Shaping a nanobody against a mussel C1q domain-containing protein

The site on this C1q domain-containing protein from Mytilus poses a mixed chemical problem. Aromatic and aliphatic side chains lie among charged groups and exposed loop backbone, so a binder must cover the greasy patches while finding partners for the polar atoms it buries. All structures and outcomes here come from computation, and none from experiment.

Target sequence: MSGKLCRLIIIYMSVHLSFATLEDLETRMESKFHHLERLLEKQNERIQRQDEEITQLKNDLANNQKSDLHKEREIAILKELLSKLSRQCTRRNSDNNNVAGNNIAETEKYKRLLVGSIVPTEVQSPRTTAFYAYMSHIDASPGKGHTLKFDVIKTNINGGYNPFSGIFTVPVDGVYVFTFSLRLYSGVYGAYEIIKNAEVEGAAIGIIEGSNTQLQVTETIVFSANKGDIVYVRTHPTLTHTGGVWTNEHGRSMFAGWQI

Starting nanobody: EVQLQESGGGLVQAGGSLRLSCAASGSISSISNMGWYRQAPGKQREVVAVINKDGIASYVDSVKGRFTISRDNAKNTVYLQMNSLKPEDTAVYYCNVELSTYGFSFEWGKGTLVTVSS

A model of the two together, with the target as the first chain:
Amino acid sequence: MSGKLCRLIIIYMSVHLSFATLEDLETRMESKFHHLERLLEKQNERIQRQDEEITQLKNDLANNQKSDLHKEREIAILKELLSKLSRQCTRRNSDNNNVAGNNIAETEKYKRLLVGSIVPTEVQSPRTTAFYAYMSHIDASPGKGHTLKFDVIKTNINGGYNPFSGIFTVPVDGVYVFTFSLRLYSGVYGAYEIIKNAEVEGAAIGIIEGSNTQLQVTETIVFSANKGDIVYVRTHPTLTHTGGVWTNEHGRSMFAGWQI
Amino acid sequence: EVQLQESGGGLVQAGGSLRLSCAASGSISSISNMGWYRQAPGKQREVVAVINKDGIASYVDSVKGRFTISRDNAKNTVYLQMNSLKPEDTAVYYCNVELSTYGFSFEWGKGTLVTVSS
């Protein structure tokens, strides 16, 4: 067989093998696209079923709220009647007996029970305030007195946390828990404070020596706060921070708080 | 095992530029954070720049505006463009990668020397 004929056969077989490979790739890609389309359709069906269930639960909640409101109105009427009866009984006891103190105390007890349920619940803010945020990326060089910014919001009920400033503004008077956790890498010297307005309310420190060592440092505090108070996490105002504040899916640097 | 190879170091005059590269090779499942560190003689190793898997970068203040970190996820490579170099930037530069596994690990390069003459 001549060398020219052998080379032609090899070229011919190589072209056909390449063409067959391209056809096989196209077939596999079409099959994968059809499989993905079926999966998307199934997921869309699941979403629709979940939406229907959510709608039904919302309707059930609304009906329960209407029933609760009706019951609250009935209780308020009964409490008013009991208060009137209690006043009538107190007057009779005072007319027949000079020991009015115990009767007055019992009357005030029933008044407190009856009046305490008049507040309409559907016009109030959500029952609790809470936030949880974490860092999406490393802060390689926080300065002194630097406010740490937790830019990914997972929870922000009543909207008190601002991810651009890193500041939580208390939306409702109450007692709050605040906590932060910072992931720190070897070579960090960092001191951290949680601040309410101008006051240091909590502190944590990380001094991490060696190589390839990491730790989470955490501080949790509880205090009474008024609407408009600001709460944030900062690096210490006078101690130099070396190294960075680390974060990723394996260990997030985070800030959270909630009302008790 | 993952291996890191730095390149692009050398001698440069103040005000000059260098581009460092670090390629990761071996059995790599995924890489999360990548970064550049440096160690000057007699000093501790310090972070210079870090970049997450989404391309969000952070820099130490002394290099901000002068250095740019970037990454090529397809090549498992991280770069550091160093502009307006100062004699204070003289150090051994190390690349570092964080492997994204349940038992995560950090891998370090051997380092590349950058010398900035006045």
């Amino acid at each position: 067989m001549s060398g020219k004929l052998c080379r032609l056969i090899i070229i011919y077989m190589s072209v056909h093998l390449s063409f067959a490979t391209l056809e096989d790739l196209e077939t596999r890609m079409e099959s994968k696209f059809h499989h993905l389309e079926r999966l998307l359709e199934k997921q869309n069906e699941r979403i629709q079923r979940q939406d229907e269930e959510i709608t039904q639960l919302k309707n059930d909640l609304a009906n329960n709220q209407k029933s609760d409101l009706h019951k609250e109105r009935e209780i308020a009427i009964l409490k008013e009647l009991l208060s009137k009866l209690s006043r009538q009984c107190t007057r009779r006891n005072s007319d027949n007996n000079n020991v009015a103190g115990n009767n007055i105390a019992e009357t005030e007890k029933y008044k407190r029970l009856l009046v305490g349920s008049i507040v309409p619940t559907e016009v109030q803010s959500p029952r609790t305030t809470a936030f949880y945020a974490y860092m999406s990326h490393i802060d390689a060089s926080p300065g002194k007195g630097h406010t740490l910014k937790f830019d990914v919001i997972k929870t922000n009920i009543n909207g008190g946390y601002n991810p651009f400033s890193g500041i939580f503004t208390v939306p409702v008077d109450g007692v709050y828990v605040f906590t932060f956790s910072l992931r720190l890498y070897s070579g960090v010297y960092g001191a951290y404070e949680i601040i309410k307005n101008a006051e240091v309310e909590g502190a944590a420190i990380g001094i991490i020596e060696g190589s390839n060592t990491q730790l989470q440092v955490t501080e949790t505090i509880v205090f009474s706060a008024n609407k408009g108070d600001i709460v944030y996490v900062r690096t210490h105002p006078t101690l130099t921070h070396t190294g960075g504040v680390w974060t990723n899916e394996h260990g997030r640097s985070m800030f959270a708080g909630w009302q008790i | 095992e993952v291996q890191l190879q730095e390149s692009g170091g050398g001698l440069v005059q103040a005000g000059g530029s260098l581009r460092l590269s670090c390629a990761a090779s071996g059995s790599i499942s995924s890489i999360s954070n990548m970064g550049w560190y440096r160690q000057a003689p007699g000093k501790q190793r310090e972070v210079v720049a870090v970049i997450n898997k989404d391309g969000i970068a952070s820099y130490v203040d002394s290099v901000k505006g002068r250095f740019t970190i970037s990454r090529d996820n397809a090549k498992n490579t991280v770069y550091l463009q160093m502009n307006s170099l100062k004699p204070e930037d003289t150090a051994v530069y190390y690349c570092n990668v964080e492997l994204s596994t349940y038992g995560f690990s950090f891998e370090w390069g051997k380092g590349t020397l950058v010398t900035v003459s006045s």

Numbering runs sequentially along each chain, without an antibody scheme. Initially, the binder's Y37, V50, F106 and W108 cover the target's I138, Y185 and W246, while its E98 and K53 form salt bridges with the target's R183 and E249. Each trial applies swaps to the reference, the best design so far.

With S32D+V50F, the binder is predicted to bind more strongly. In CDR1, D32 keeps serine's hydrogen bond to the target's N248 and adds close contact, though its charge sits near the like-charged E249. In CDR2, F50 meets the target's I138 and W246 as valine did, and its larger ring plausibly fills that hydrophobic patch better. Elsewhere, the binder's N96 gains a hydrogen bond to the target's Y185, and its S100 loses one to E249. Neither swap can claim sole credit, and both enter the reference.

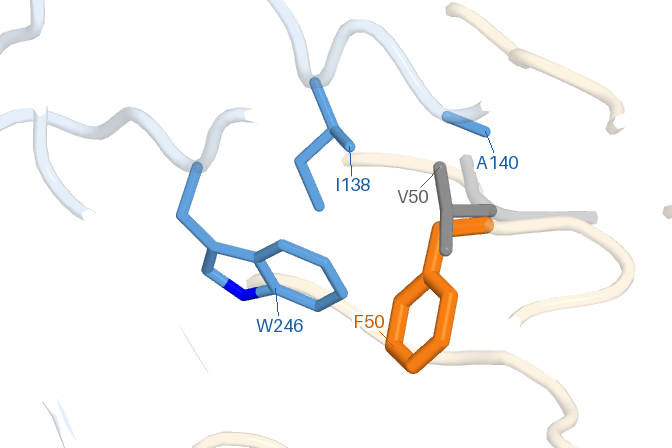
V50F beside the target's I138, A140 and W246, with the old side chain gray, the new one orange and target residues blue. Here and below, any dashes link polar atoms that lie close in one sampled model; the text goes by what most predictions agree on, which may be fewer bonds.

With Y59T+F106Y, the binder likely ranks far below the reference. The binder's Y59 only grazed the target's A140 and S141, while F106, in CDR3, lay against Y185. The variant has no reliable modelled placement, so the cause is uncertain, though the added hydroxyl at 106 may be hard to accommodate.

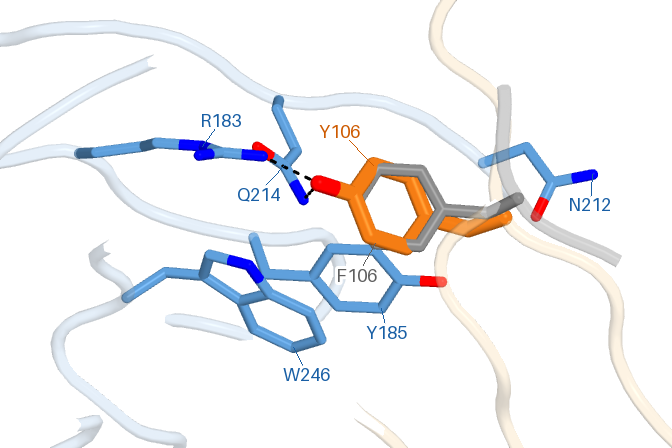
F106Y near the target's Y185, Q214 and W246.

Given S58A+F104L+F106E, the variant is expected to fall far short of the reference, and its docking is unresolved. Alanine lacks the hydroxyl with which the binder's S58 can bond to the backbone of the target's I138 and A140, and glutamate puts a charge where a ring met Y185. Either could be costly, whereas F104 only brushed the target's Q214.

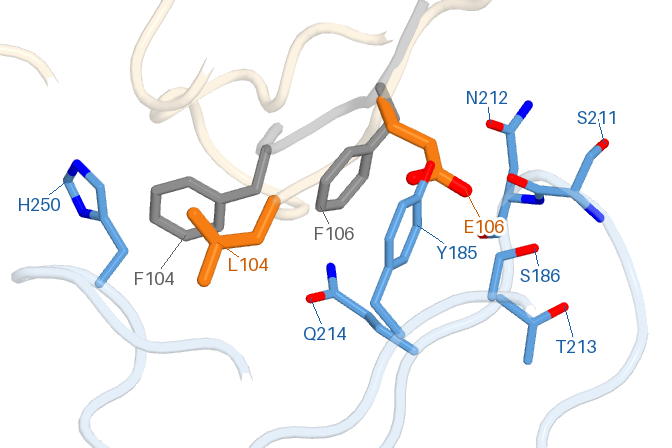
F106E and F104L, laid onto the earlier pose, near the target's Y185, N212 and Q214.

F50V+N52Y produces much looser predicted binding, with no dependable pose. The binder's N52 had hydrogen-bonded to the backbone of the target's S136, a job for which tyrosine may be too long. Valine also shrinks the cover over I138 and W246, although the starting design docked with it.

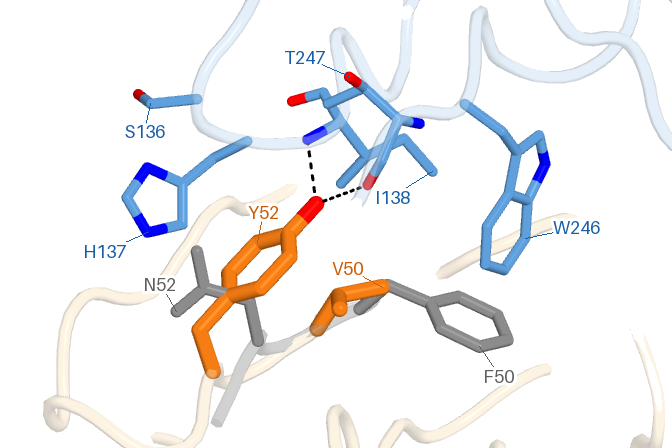
N52Y and F50V near the target's S136, I138 and W246.

Against the reference, K53Y+Y59F+N96H is predicted to make a far poorer binder, whose position remains unsettled. Tyrosine cannot reproduce K53's salt bridge to the target's E249, and histidine may not preserve N96's hydrogen bond to Y185. Y59F alters only a marginal contact, so the other swaps are likelier suspects.

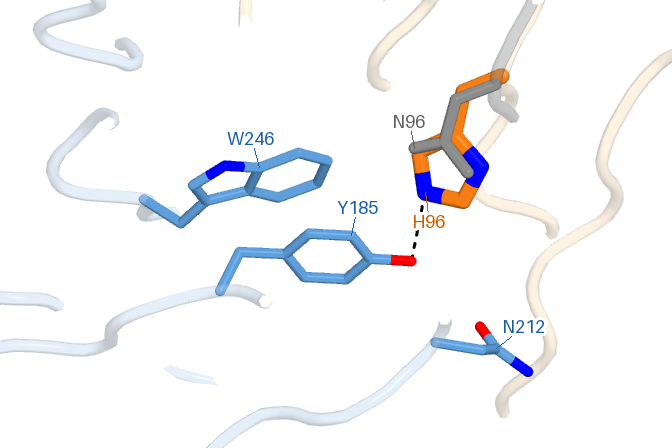
N96H near the target's Y185, N212 and W246.

A57S+N96T+F106Y is expected to weaken the complex greatly, again leaving no trustworthy pose. The binder's A57 merely skimmed the target's H137, but N96 and F106 both engaged Y185. Both variants carrying F106Y fare badly, which casts suspicion on it without isolating it.

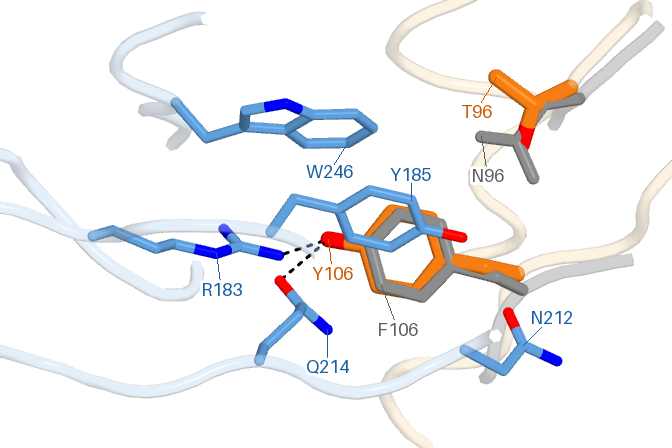
F106Y and N96T near the target's R183, Y185 and W246.

Edited by F104L+F106L, the binder is predicted to bind less strongly. L104 stays at the fringe of the target's Q214, while L106 reaches W246 as well as Y185. However, the binder's Y37 loses contact with W246 and its bond to the S186 backbone, and N96 loses its bond to Y185. A local gain can come with losses elsewhere.

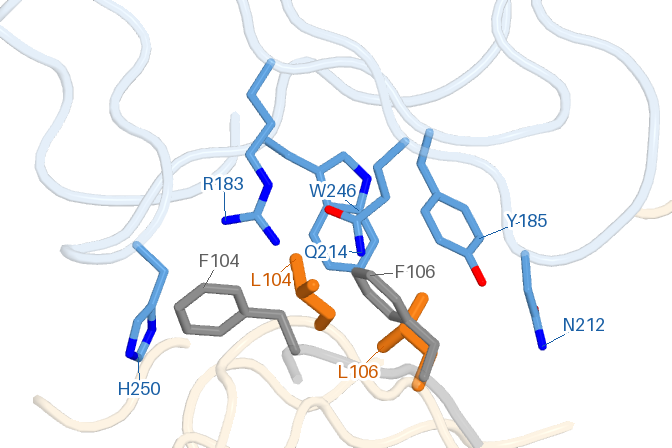
F106L and F104L near the target's Y185, Q214, W246 and H250.

With Y59S+F104P+F106H, the binder likely ranks below the reference. S59 remains peripheral, and P104 settles against the target's H250. H106 touches Y185 and W246 and hydrogen-bonds to Q214 and, through its backbone, to N212. The binder's Y37 again loses its hold on S186 and W246, and the new bonds apparently do not compensate.

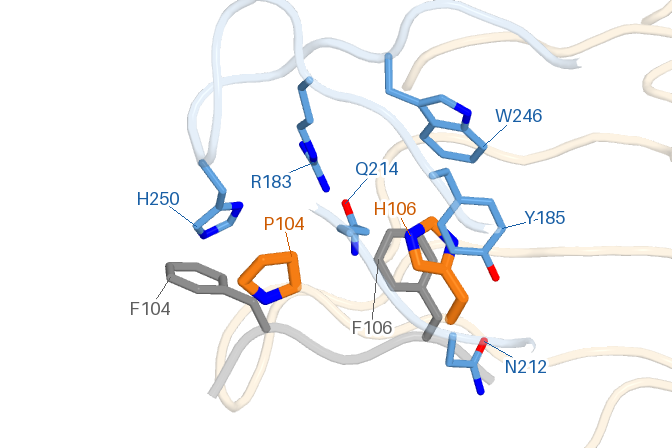
F106H and F104P near the target's Y185, N212, Q214 and H250.

Given F104T+F106V, the variant is expected to surpass the reference. The backbone of T104 bonds to the target's Q214, and that of V106 to N212, while the valine side chain nestles against Y185 and W246. The binder's W108 gains a hydrogen bond to Y185. Small, beta-branched residues may help the CDR3 backbone lie closer, but Y37 loses contacts here too, so contacts alone do not fully explain the difference from the preceding trials. Both swaps are kept.

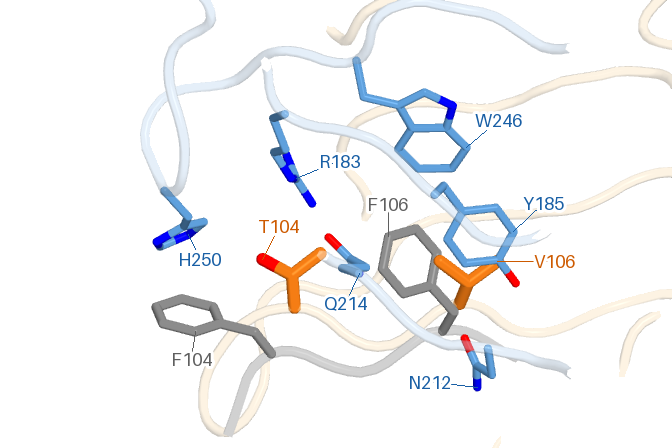
F106V and F104T near the target's Y185, N212, Q214 and W246.

I56L+A57T+G103P produces tighter predicted binding. L56 rests on the target's H137 as isoleucine did, T57 just brushes it, and position 103 makes no lasting target contact before or after. The binder's S58 gains contact with A140 as N52 loses contact with H137. These shifts explain little, though proline may stiffen CDR3 usefully. All three swaps join the reference, in which T104 now lies against the target's H250.

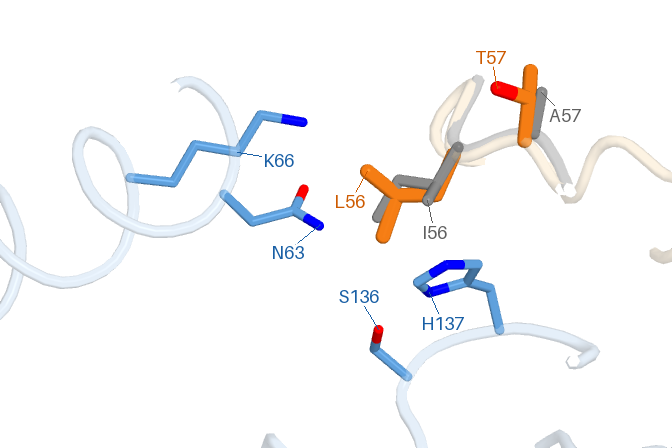
I56L and A57T, with the old binder laid onto the new pose, near the target's S136 and H137.

Against this reference, L56D+S58W is predicted to make a far poorer binder, with no credible placement. Aspartate replaces a nonpolar contact with the target's H137. Tryptophan probably cannot fit where the small S58 bonded to the backbone of the target's I138 and A140.

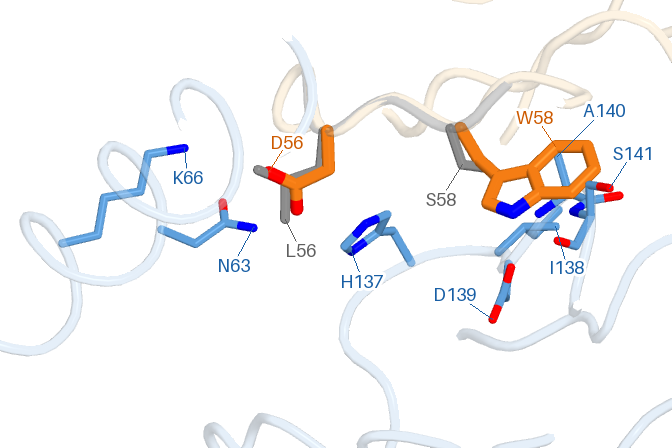
S58W and L56D, laid onto the earlier pose, near the target's H137, I138 and A140.

S58N+S100V is expected to weaken the complex sharply, and docking is again uncertain. The binder's S100 was only at the edge of the target's E249 and H250, so suspicion falls on position 58. Asparagine can form hydrogen bonds, but perhaps not with serine's short reach.

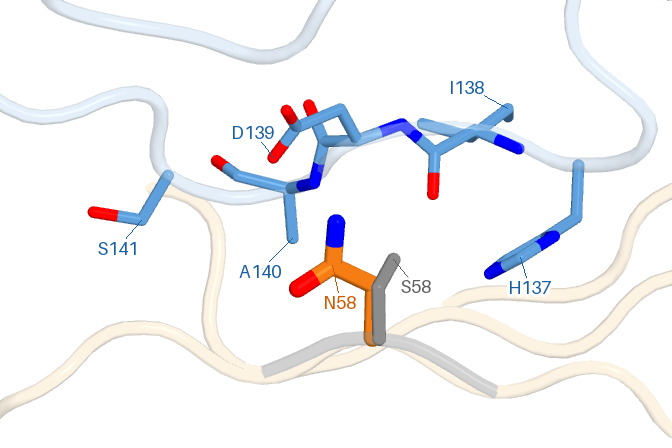
S58N, laid onto the earlier pose, near the target's I138, D139 and A140.

Edited by D32H+F50I+T104Q, the binder is predicted to bind far less strongly. The swaps replace the binder's partners for the target's N248, for the I138, A140 and W246 patch, and for H250. Without a reliable pose, their effects cannot be separated.

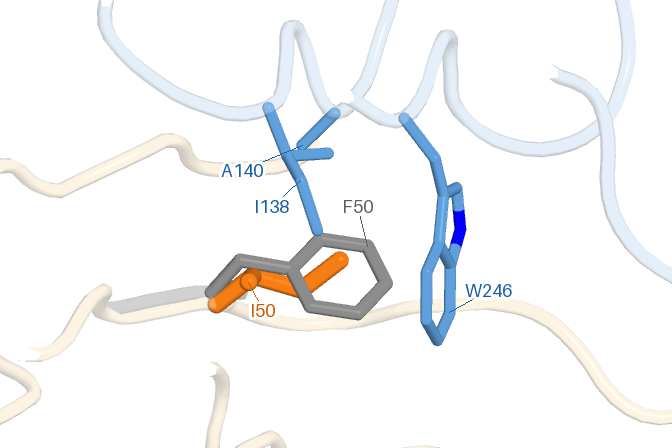
F50I, laid onto the earlier pose, near the target's I138, A140 and W246.

With L56R+T104F, the binder likely ranks below the reference. R56 keeps contact with the target's H137 and adds a hydrogen bond to S136 and a salt bridge to D151. F104 still meets H250 and bonds through its backbone to Q214. These richer contacts do not explain the decline, though stripping water from arginine and restraining it may cost more than its bonds repay.

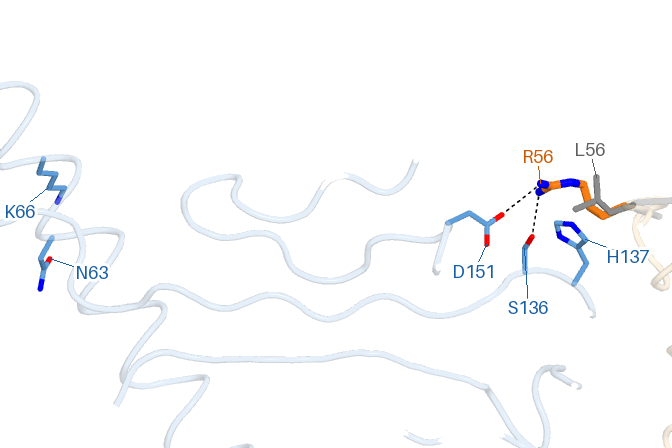
L56R near the target's S136, H137 and D151.

Given F50V+L56T, the variant is expected to fall far short of the reference. V50 retains the target's I138 but loses A140 and W246, while T56 adds a hydrogen bond to H137. Despite other new bonds from CDR2, the binder's N33, N52 and K53 lose their links to T247, S136 and E249, respectively. This suggests that the ring at 50 helps seat the surrounding loops, although L56T may contribute.

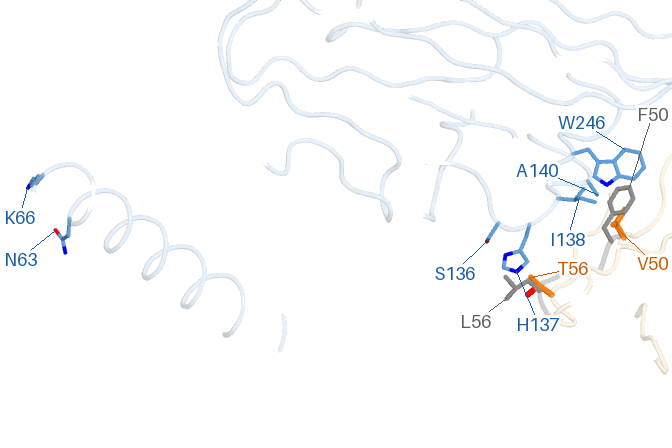
F50V and L56T near the target's H137, I138, A140 and W246.

N33Y+F50V+T57K produces much looser predicted binding, and no convincing pose emerges. The binder's N33 had touched the target's I138 and bonded to the T247 backbone, a space tyrosine may overcrowd. The ring at 50 is gone again, and lysine adds charge at a position that only skimmed H137.

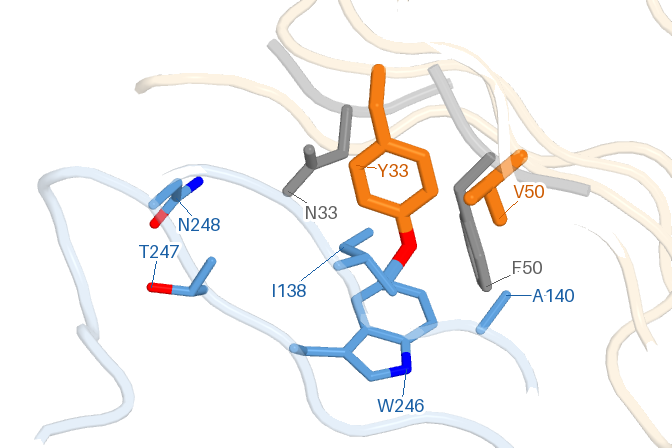
N33Y and F50V near the target's I138, W246 and T247.

The best design carries S32D+V50F+I56L+A57T+G103P+F104T+F106V. It has a confidently modelled interface and is predicted to bind far better than the start.

Final nanobody: EVQLQESGGGLVQAGGSLRLSCAASGSISSIDNMGWYRQAPGKQREVVAFINKDGLTSYVDSVKGRFTISRDNAKNTVYLQMNSLKPEDTAVYYCNVELSTYPTSVEWGKGTLVTVSS

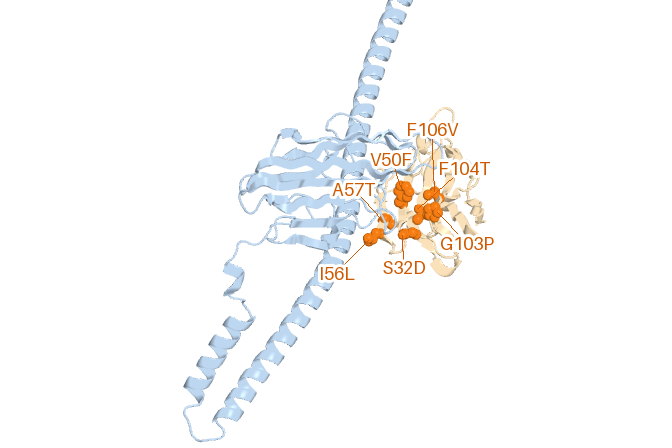
The final complex, with the target pale blue, the binder pale orange and side chains that differ from the start as orange spheres.

For this target, the predictions favor a hydrophobic center: phenylalanine at binder position 50 over the target's I138, A140 and W246, compact valine at 106 against Y185 and W246, and W108 beside Y185. Around it, they favor short polar side chains, with the binder's N33, N52 and S58 bonding to target backbone and D32 to N248. The binder's K53 and E98 supply opposite charges for the target's E249 and R183, though E98 is never varied. Leucine at 56 and threonine at 104 suit the target's H137 and H250, accompanied by T57 and P103 in the binder.

The predictions disfavor variants that shrink binder position 50, replace S58, put bulky rings at 33 or 52, remove the charge at 53, or place tyrosine or glutamate at 106. Because swaps always come in groups, these preferences are inferences, and extra hydrogen bonds or salt bridges alone do not ensure better predicted binding.